This page follows a nanobody (VHH) design against a RidA family protein from unclassified Pseudomonas. The binding site mixes several kinds of surface. Helices supply a greasy patch at Ile54 and Phe58, the polar Asn62, and the acidic pair Asp66 and Glu67. A strand from Ala76 to Val80 carries the basic Arg77 and an exposed backbone, and the loop between them, Leu69 to Pro75, offers mostly small or greasy side chains. A binder therefore has to satisfy greasy, acidic, basic and backbone groups lying close together.

Every structure and every outcome below is a computer prediction; nothing here has been measured.

Each step changes one or two binder residues in the parent, the best design so far. Numbering runs sequentially along each chain, so it does not follow antibody schemes.

Target sequence: MILPAGSTRARANDLEGDTASQTRETLRNIESLLAQAGTDKARILSATIYLRDIATDFAAMNGVCDEWLPLGSAPARATVQATLCDPRMRVEISVIAAANA

Starting nanobody: QVQLVESGGGLVQAGGSLRLSCAVSGRNLIIDSAGWFRQAPGKEREFVATIRWSSGKTLYADSVKGRFTISRDTAKNMVFLQMNSLKIEDTALYYCAVRGATYDPEVLAYNHSRYWGQGTQVTVSS

In silico complex, binder last:
């Protein structure tokens, strides 16, 4: 049986913060969007993370994400470098999550 | 290449104890969490315990709480499962698992995946 899935994508509203701060706000925005869709972060199936500077910022982003994800149900994840739409934007996150039954 | 090697399984009487070990190696591996799973014949693989690598925070299946203890040695990249008060229903193939990121410099990406060992057999007799 294939469960319904949807995608959501977010970034920080406050672009003056460092990578950790922008990651926290991005994840809060994702959490809100998942709740609006009737699901939650434990139902995330996959995530794609876009970093402006992967070499500089992977560790800070990863630390925030690891603490945010449920210990027993972390999704598959890929992190790549990308030119984001604003020079101050350090991170953008896209997730695919299963709908709750 | 990421490699997990379990050891410490064997035959033990009910009420006894065993300590499982798992050695984790891998070039460019950043471990996020580690855990143990088990699979009895004819059953689905089930979660046993997990530990967050950075903080040491743990989570256990209800069926093993109070009897099993997961731990890790971050300096040696090792994961352990201390199994006490063993029951016949604990008989299974026990798998070490880690979730972590590997960096691929040819495509300039980190990928998070779950990596599995080959398993070590635990058999509990009456």
């Amino acid at each position: 049986m294939i469960l319904p899935a949807g995608s959501t994508r977010a970034r920080a509203n406050d672009l003056e913060g460092d990578t950790a701060s922008q990651t926290r706000e991005t994840l809060r925005n994702i959490e809100s969007l998942l709740a609006q869709a009737g699901t939650d972060k434990a139902r995330i199936l996959s995530a794609t993370i876009y970093l402006r500077d992967i070499a500089t910022d992977f560790a800070a982003m990863n630390g925030v994400c690891d603490e945010w994800l449920p210990l027993g149900s972390a999704p598959a994840r890929a992190t790549v470098q990308a030119t984001l739409c604003d020079p101050r934007m350090r991170v953008e996150i896209s997730v695919i999550a299963a709908a709750n039954a | 290449q990421v490699q997990l090697v379990e050891s410490g399984g064997g035959l033990v009487q009910a009420g006894g104890s065993l300590r499982l070990s798992c050695a984790v190696s891998g070039r460019n591996l950043i471990i996020d969490s580690a855990g143990w799973f088990r699979q009895a014949p004819g059953k689905e693989r089930e979660f046993v315990a997990t530990i967050r690598w950075s903080s040491g925070k743990t989570l256990y299946a209800d069926s093993v709480k109070g009897r099993f203890t997961i731990s890790r040695d971050t300096a040696k990249n090792m994961v352990f499962l201390q199994m006490n008060s063993l029951k016949i229903e604990d008989t299974a193939l026990y798998y070490c698992a880690v979730r972590g990121a590997t960096y691929d410099p040819e495509v300039l990406a980190y990928n998070h995946s779950r990596y599995w060992g080959q398993g070590t057999q635990v058999t509990v007799s009456s």

## Step 1: R114Q

This replacement is in CDR3, near the target's loop. The variant scores level with the parent in silico, and the parent stays. Binder Arg114 makes only a light contact with target Gly72, and Gln114 makes no lasting contact at all. With so little to lose, a neutral prediction is unsurprising, probably because this side chain contributes little in the starting design.

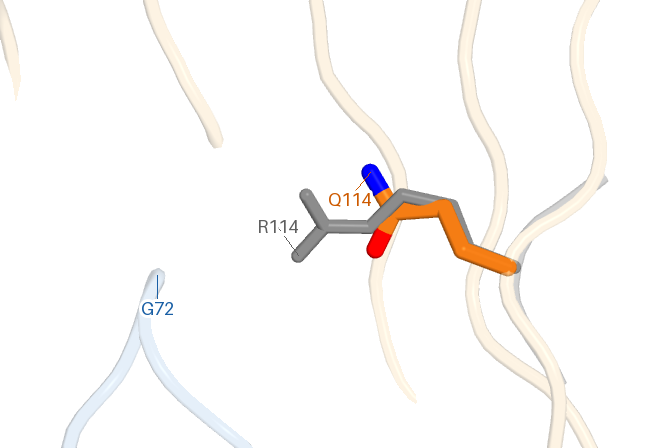
Close-up of R114Q, with the old side chain in gray, the new one in orange and target residue Gly72 in blue. Throughout, dashed lines are the polar contacts of just the one model drawn; the description keeps to bonds found in a majority of the models.

## Step 2: Y110S and H112R

Both replacements are in CDR3. Together they underperform the parent by a wide margin in silico, so the parent stays. In the parent, Tyr110 lies against target Ile54 and Phe58, and its backbone hydrogen-bonds with that of Thr79. His112 hydrogen-bonds to Asn62 and Arg77, rests against Arg77, and pairs with it backbone to backbone. The model cannot place the variant reliably, so its new contacts are unreadable. One plausible factor is that Ser110 has no ring to cover the greasy patch, but the pair does not show which change does the harm.

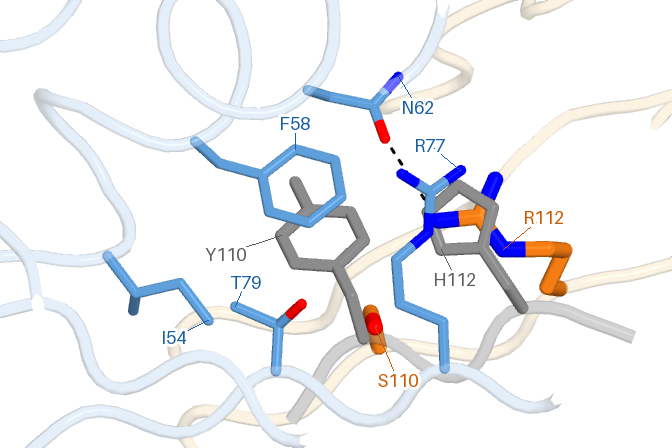
Close-up of Y110S and H112R, with target residues Ile54, Phe58, Asn62, Arg77 and Thr79.

## Step 3: I30G

The single replacement is in CDR1. Predicted affinity falls, and the parent stays. Ile30 sits against target Phe58, while Gly30 has no side chain and keeps no lasting contact with the target. The likely reason is simple: a greasy contact with the aromatic ring is gone and nothing takes its place.

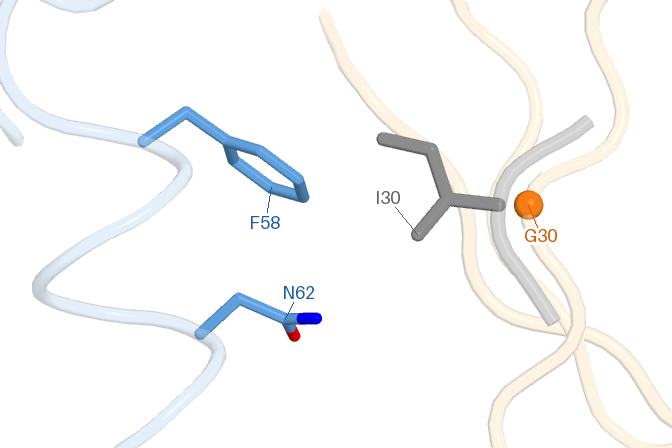
Close-up of I30G, with target residues Phe58 and Asn62.

## Step 4: L59F and Y110L

One replacement is in CDR2, the other in CDR3. The modelled interface deteriorates sharply, and the parent is kept. Leu59 packs against target Leu71, and Tyr110 covers Ile54 and Phe58 while its backbone pairs with Thr79. The variant has no trustworthy predicted placement, so neither new residue can be assigned contacts. Leu110 is still greasy but no longer aromatic, which may matter beside Phe58. L59F could also contribute, and this step cannot separate the two.

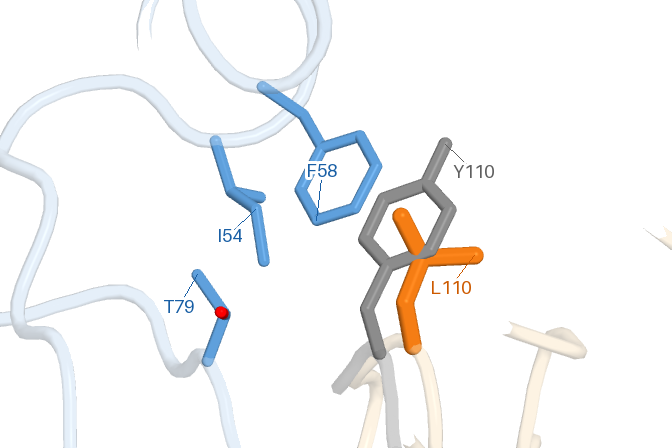
Close-up of Y110L, laid onto the parent's pose, with target residues Ile54, Phe58 and Thr79.

## Step 5: D32W and Y110P

These replacements are in CDR1 and CDR3. The variant scores far below the parent in silico, and the parent stays. Asp32 has a mixed role: it hydrogen-bonds to target Asn62 and forms a salt bridge with Arg77, yet it also lies against Asp66, which carries the same negative charge. Tyr110 holds the greasy patch as before. The prediction gives no dependable pose for the variant. Trp32 is bulky and uncharged, and Pro110 lacks an aromatic ring; either loss could contribute, and the blame cannot be divided.

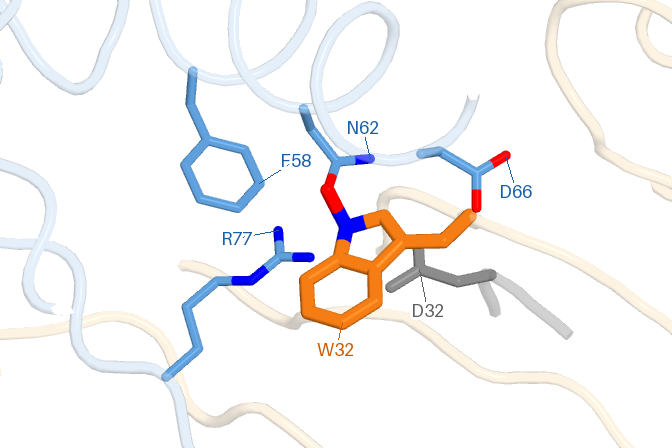
Close-up of D32W, with target residues Phe58, Asn62, Asp66 and Arg77.

## Step 6: H112N

This CDR3 position now changes alone. Predicted affinity rises, and the variant becomes the new parent. Asn112 keeps the hydrogen bond to target Asn62, the packing against Arg77 and the backbone pairing with Arg77. The hydrogen bond from the side chain to Arg77 is no longer seen. The contact list is thus slightly shorter, and it does not explain the gain. What it does show is that a smaller polar side chain can hold most of this position's contacts.

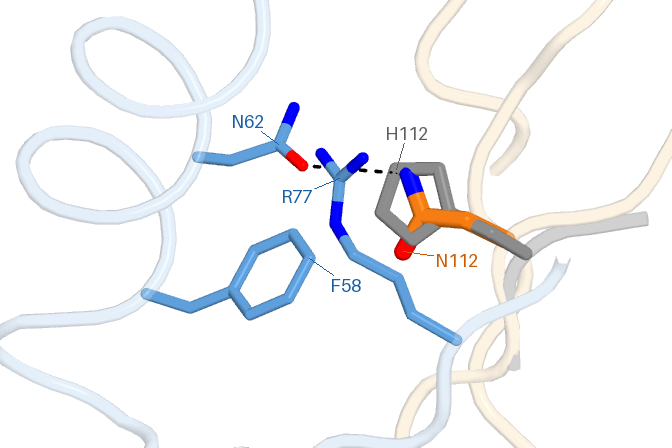
Close-up of H112N, with target residues Phe58, Asn62 and Arg77.

## Step 7: T58W and A109R

One replacement is in CDR2 and the other in CDR3. The pair outperforms the parent in silico and is carried forward. Trp58 touches target Leu71 only lightly, just as Thr58 does. The visible change is at 109, where Ala109 grazes Thr79 and Val80 but Arg109 packs against Val80. The longer side chain probably covers more of the strand. That points towards A109R, though the two replacements are never tested apart and T58W may share the credit.

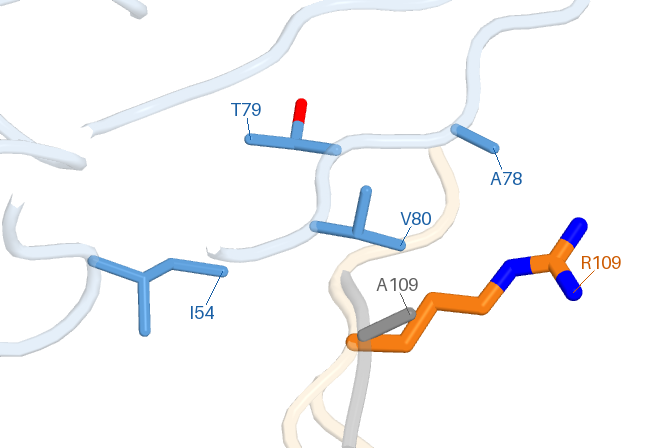
Close-up of A109R, with target residues Ile54, Ala78, Thr79 and Val80.

## Step 8: I30V and Y110H

These replacements are in CDR1 and CDR3. The variant scores below the parent in silico, and the parent stays. His110 keeps everything listed for Tyr110: packing on target Ile54 and Phe58, and backbone pairing with Thr79. Val30, by contrast, loses the packing on Phe58 and only brushes Asn62. Val is shorter than Ile, which may explain the lost reach. The contacts point to position 30, but a cost from His110 cannot be excluded.

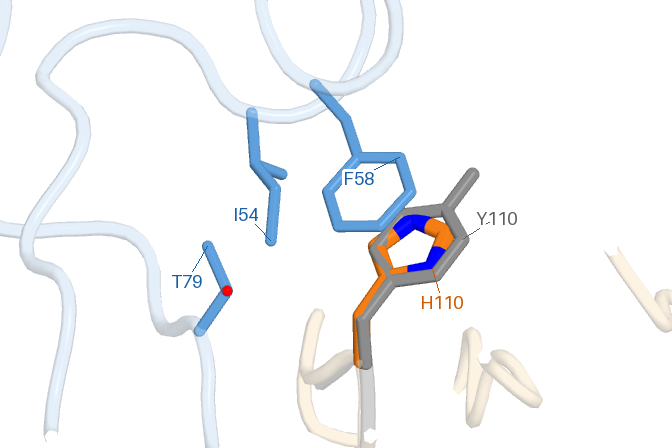
Close-up of Y110H, with target residues Ile54, Phe58 and Thr79.

## Step 9: R52K

This replacement is in CDR2, facing the acidic part of the site. Predicted affinity decreases, and the parent stays. Arg52 forms a salt bridge with target Asp66, hydrogen-bonds to that residue's backbone, and packs on Glu67 and Leu71. Lys52 keeps the salt bridge and the hydrogen bond but loses the packing on both neighbours. Positive charge alone therefore seems insufficient here; the broader Arg side chain probably earns part of its value through packing.

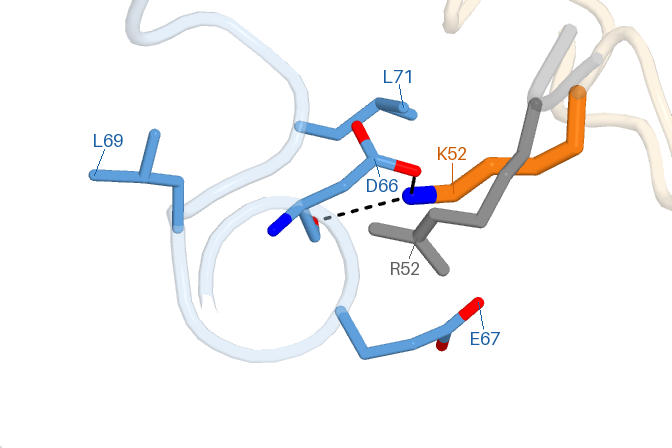
Close-up of R52K, with target residues Asp66, Glu67, Leu69 and Leu71.

## Step 10: D32R and Y110S

CDR1 and CDR3 change together. The modelled interface deteriorates severely, and the parent is retained. In the current parent, Asp32 hydrogen-bonds to target Asn62 and packs on Asp66 despite the matching charge; its earlier salt bridge with Arg77 is no longer listed. Tyr110 still covers Ile54 and Phe58. No reliable placement emerges for the variant. Arg32 would suit Asp66 by charge but not nearby Arg77, and Ser110 again removes the ring, so the pair leaves the value of Arg32 unresolved.

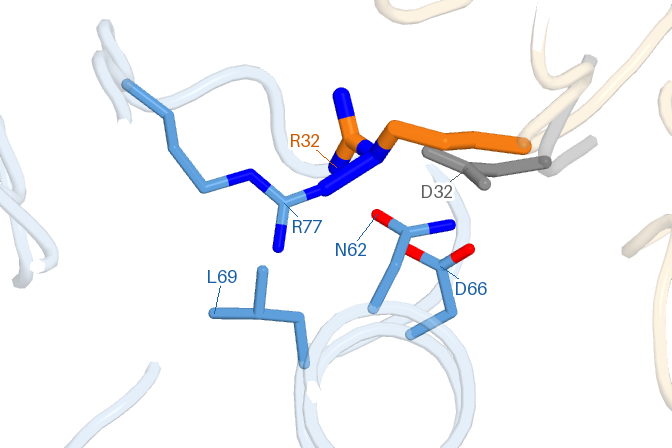
Close-up of D32R, with target residues Asn62, Asp66, Leu69 and Arg77.

## Step 11: L59W and Y110S

Here the replacements are in CDR2 and CDR3. The variant underperforms the parent by a large margin in silico, and the parent stays. Leu59 now makes only a light contact with target Leu71, whereas Tyr110 retains its packing on Ile54 and Phe58 and its backbone pairing with Thr79. The binder's position is again too uncertain to read. Because Tyr110 has more contacts to lose, Y110S is the likelier source of the damage, but the added bulk of Trp59 is not cleared.

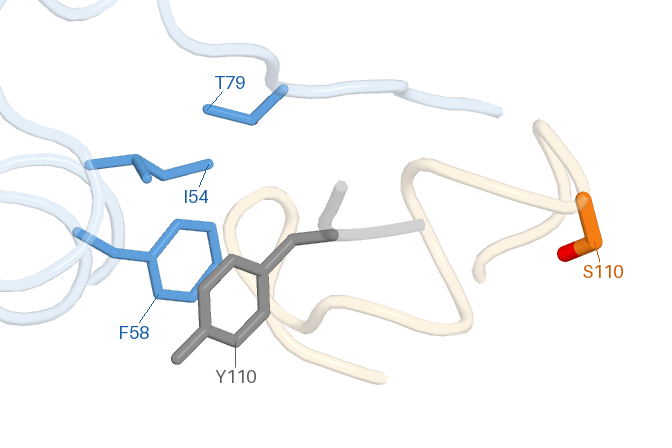
Close-up of Y110S, laid onto the parent's pose, with target residues Ile54, Phe58 and Thr79.

## Step 12: R52F

The CDR2 position facing the acidic residues changes again, this time alone. The variant scores below the parent in silico, so the parent stays. Phe52 packs on target Asp66 and Glu67, but the salt bridge with Asp66, the hydrogen bond to its backbone and the packing on Leu71 all go. Elsewhere, binder Phe47 gains packing on Leu71 and binder Arg99 gains a hydrogen bond to the backbone of Asp66. These gains do not offset the loss in the prediction, probably because an uncharged ring is a poor partner for two acids.

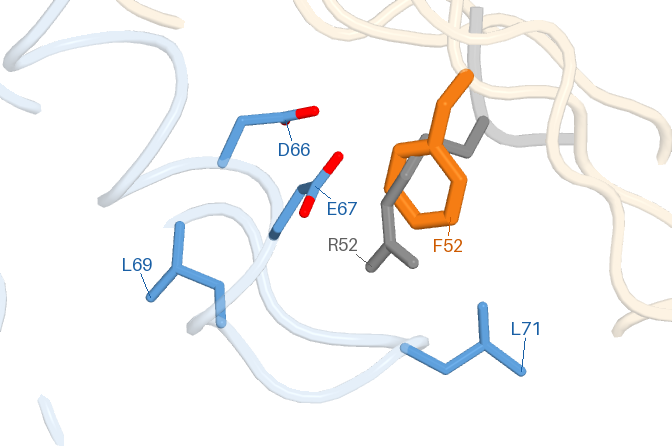
Close-up of R52F, with target residues Asp66, Glu67, Leu69 and Leu71.

## Step 13: Y110D

This CDR3 position now changes with nothing else altered. Predicted affinity falls steeply, and the parent stays. Tyr110 lies on target Ile54 and Phe58, with backbone pairing to Thr79; for Asp110 the model finds no placement it can support. A small, negatively charged side chain is a poor match for a greasy patch, which is the likely reason. As a single change, this step shows directly that the prediction is highly sensitive to position 110.

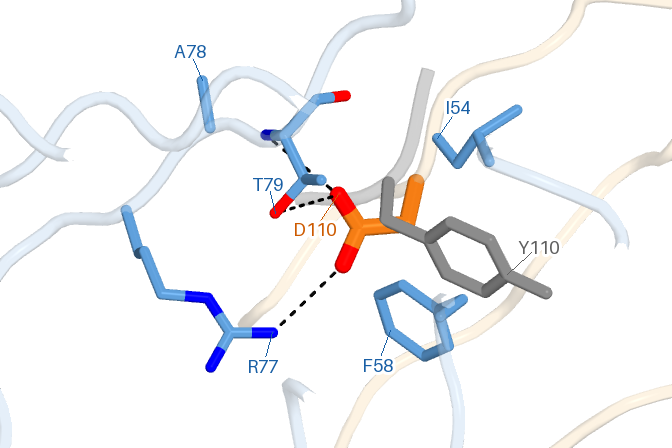
Close-up of Y110D, with target residues Ile54, Phe58, Arg77, Ala78 and Thr79.

## Step 14: D32N and R99Y

These replacements are in CDR1 and CDR3. The modelled interface improves, and the variant becomes the new parent. Asn32 keeps the hydrogen bond to target Asn62 and the packing on Asp66, now without a negative charge facing another. Arg99 gives up a salt bridge with Asp66 and a hydrogen bond to the backbone of Ser73. In exchange, Tyr99 packs on Pro75 as well as Ala74 and hydrogen-bonds to the backbone of Pro75. Relief of the charge clash at 32 is a reasonable partial explanation, but the two changes are not separated.

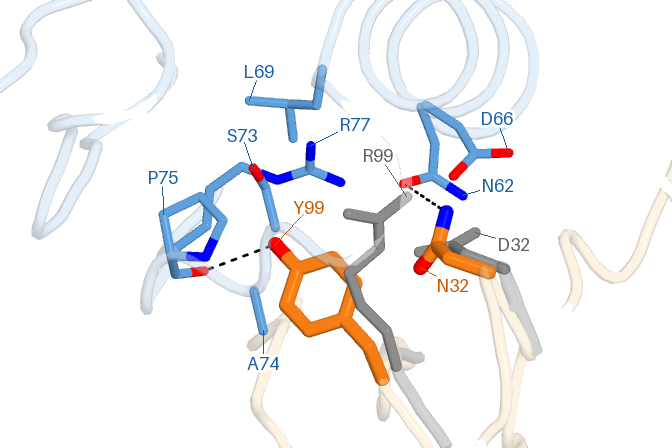
Close-up of D32N and R99Y, with target residues Asn62, Asp66, Leu69, Ser73, Ala74, Pro75 and Arg77.

## Step 15: I51K and N111Q

One replacement is in CDR2 and one in CDR3. The variant scores far below the parent in silico, and the parent stays. Ile51 makes only slight contact with target Leu71, and Asn111 only slight contact with Arg77 and Ala78. The variant cannot be placed with any assurance. Contacts this small do not account for so large a predicted loss, and the step does not show which replacement causes it.

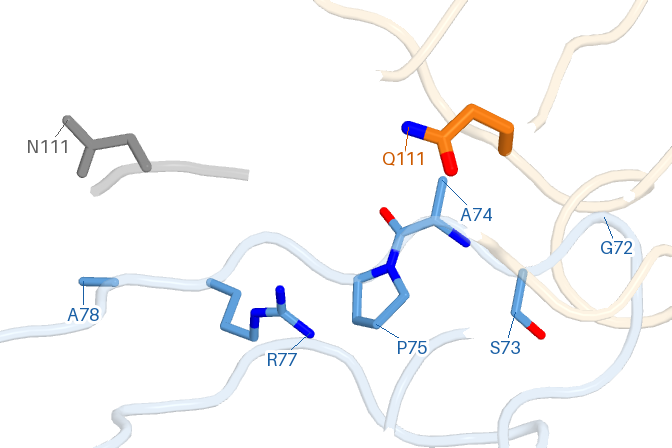
Close-up of N111Q, laid onto the parent's pose, with target residues Gly72, Ser73, Ala74, Pro75, Arg77 and Ala78.

## Step 16: T50Q and Y110R

CDR2 and CDR3 change together. Predicted affinity drops greatly, and the parent is kept. The contacts alone would not suggest this. Gln50 still packs on target Leu71 and adds a hydrogen bond to the backbone of Gly72, while Arg110 keeps the packing on Ile54 and Phe58 and the backbone pairing with Thr79. A charged side chain on a greasy patch may carry a cost that a contact list misses, though T50Q could also contribute.

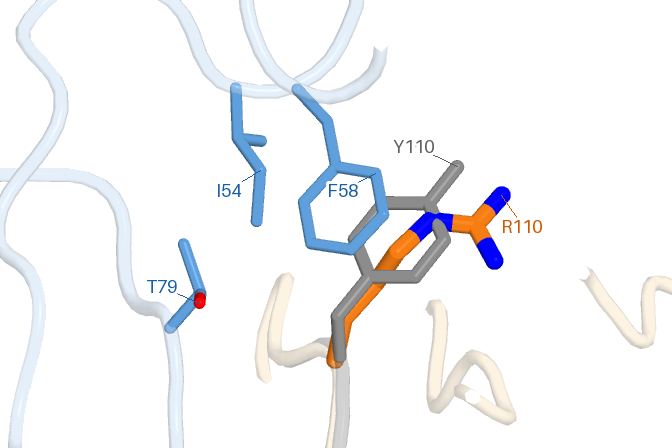
Close-up of Y110R, with target residues Ile54, Phe58 and Thr79.

## Step 17: A101M and N112M

Both replacements are in CDR3. The pair underperforms the parent in silico, and the parent stays. Met101 still packs on target Phe58, as Ala101 does. Met112 keeps the packing and backbone pairing with Arg77 but loses the side chain's hydrogen bonds to Asn62 and Arg77. The effects spread: binder Ile30 loses Phe58, Arg52 loses its hydrogen bond to the backbone of Asp66, and Asn32 switches its hydrogen bond from Asn62 to Asp66. The nonpolar Met112 is a likely contributor, but the larger Met101 may be one too.

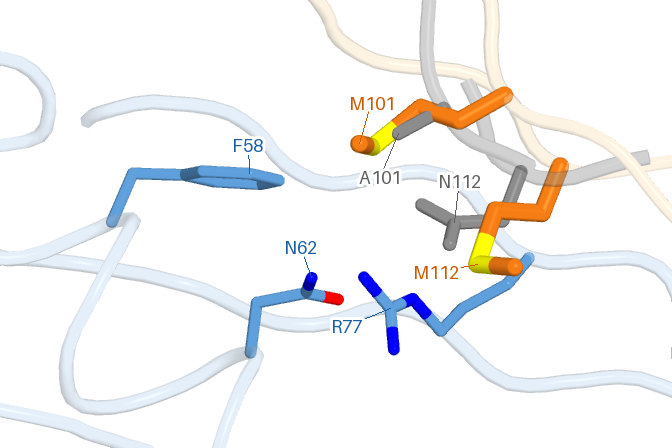
Close-up of A101M and N112M, with target residues Phe58, Asn62 and Arg77.

## Step 18: L108M and Y110F

These last two replacements are also in CDR3. The variant comes out level with the parent in silico, and the parent stays. Phe110 keeps the packing on target Ile54 and Phe58 and the backbone pairing with Thr79. Met108 still touches Ile54, Thr79 and Val80 lightly, and now grazes Gln81. Phe retains the aromatic ring and lacks only the hydroxyl, which probably explains why so little changes.

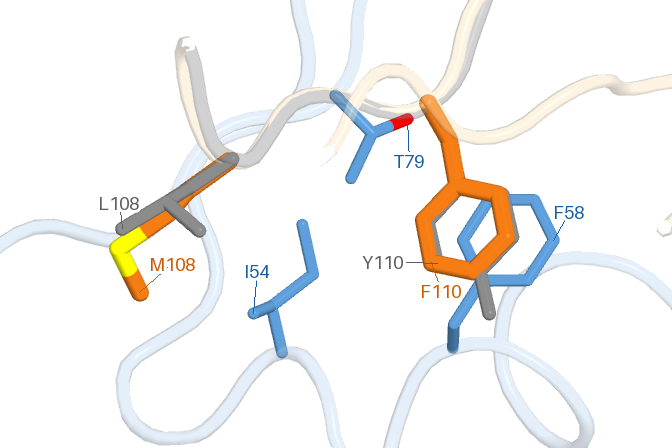
Close-up of L108M and Y110F, with target residues Ile54, Phe58 and Thr79.

## The resulting design

The best design is the parent set at step 14. It carries D32N, T58W, R99Y, A109R and H112N, and its predicted affinity is far above that of the starting nanobody. The model places it with confidence. Besides the contacts already described, Arg114 now hydrogen-bonds to the backbone of target Gly72 and packs on Ala74, a firmer role than it has at the start. The neutral result of R114Q therefore may not hold in this design.

Final nanobody: QVQLVESGGGLVQAGGSLRLSCAVSGRNLIINSAGWFRQAPGKEREFVATIRWSSGKWLYADSVKGRFTISRDTAKNMVFLQMNSLKIEDTALYYCAVYGATYDPEVLRYNNSRYWGQGTQVTVSS

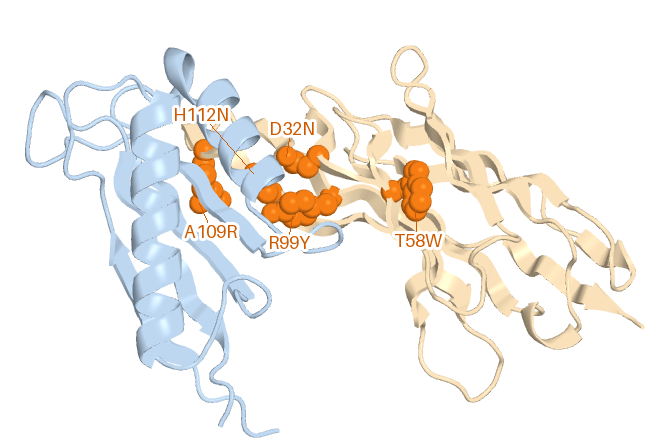
The whole final complex, with the target in pale blue, the binder in pale orange and the side chains that differ from the start as orange spheres.

## What this target wants from a binder

The predictions favor an uncharged aromatic side chain at binder position 110, over target Ile54 and Phe58. Tyr serves well and Phe appears equivalent. Asp alone is very damaging; Ser, Leu, Pro and Arg also fare very badly, and His less so, but always alongside a second change. Nearby, position 30 favors a greasy side chain long enough to reach Phe58: Ile does, Gly costs affinity in the prediction, and Val does worse in a paired test.

Facing Asp66 and Glu67, position 52 favors Arg, which combines positive charge with packing. Lys keeps the charge and Phe keeps some packing, yet each scores lower as a single change. Position 32 appears to suit a small, polar, neutral residue such as Asn, which reaches Asn62 without setting a negative charge against Asp66. That evidence comes from a pair.

Along the strand, position 112 favors Asn beside Asn62 and Arg77. His is predicted to be weaker, while Met and Arg appear only in losing pairs. Arg109 adds packing on Val80, and Tyr99 fits the Ala74 and Pro75 part of the loop, but each arrives with a partner that may share the credit.

The main things to avoid are a charge or the loss of the ring at 110, a shortened side chain at 30, and the loss of either charge or packing at 52. Positions 50, 51, 59, 101 and 111 are tested only in losing pairs, so keeping their present residues is the cautious choice rather than a proven need.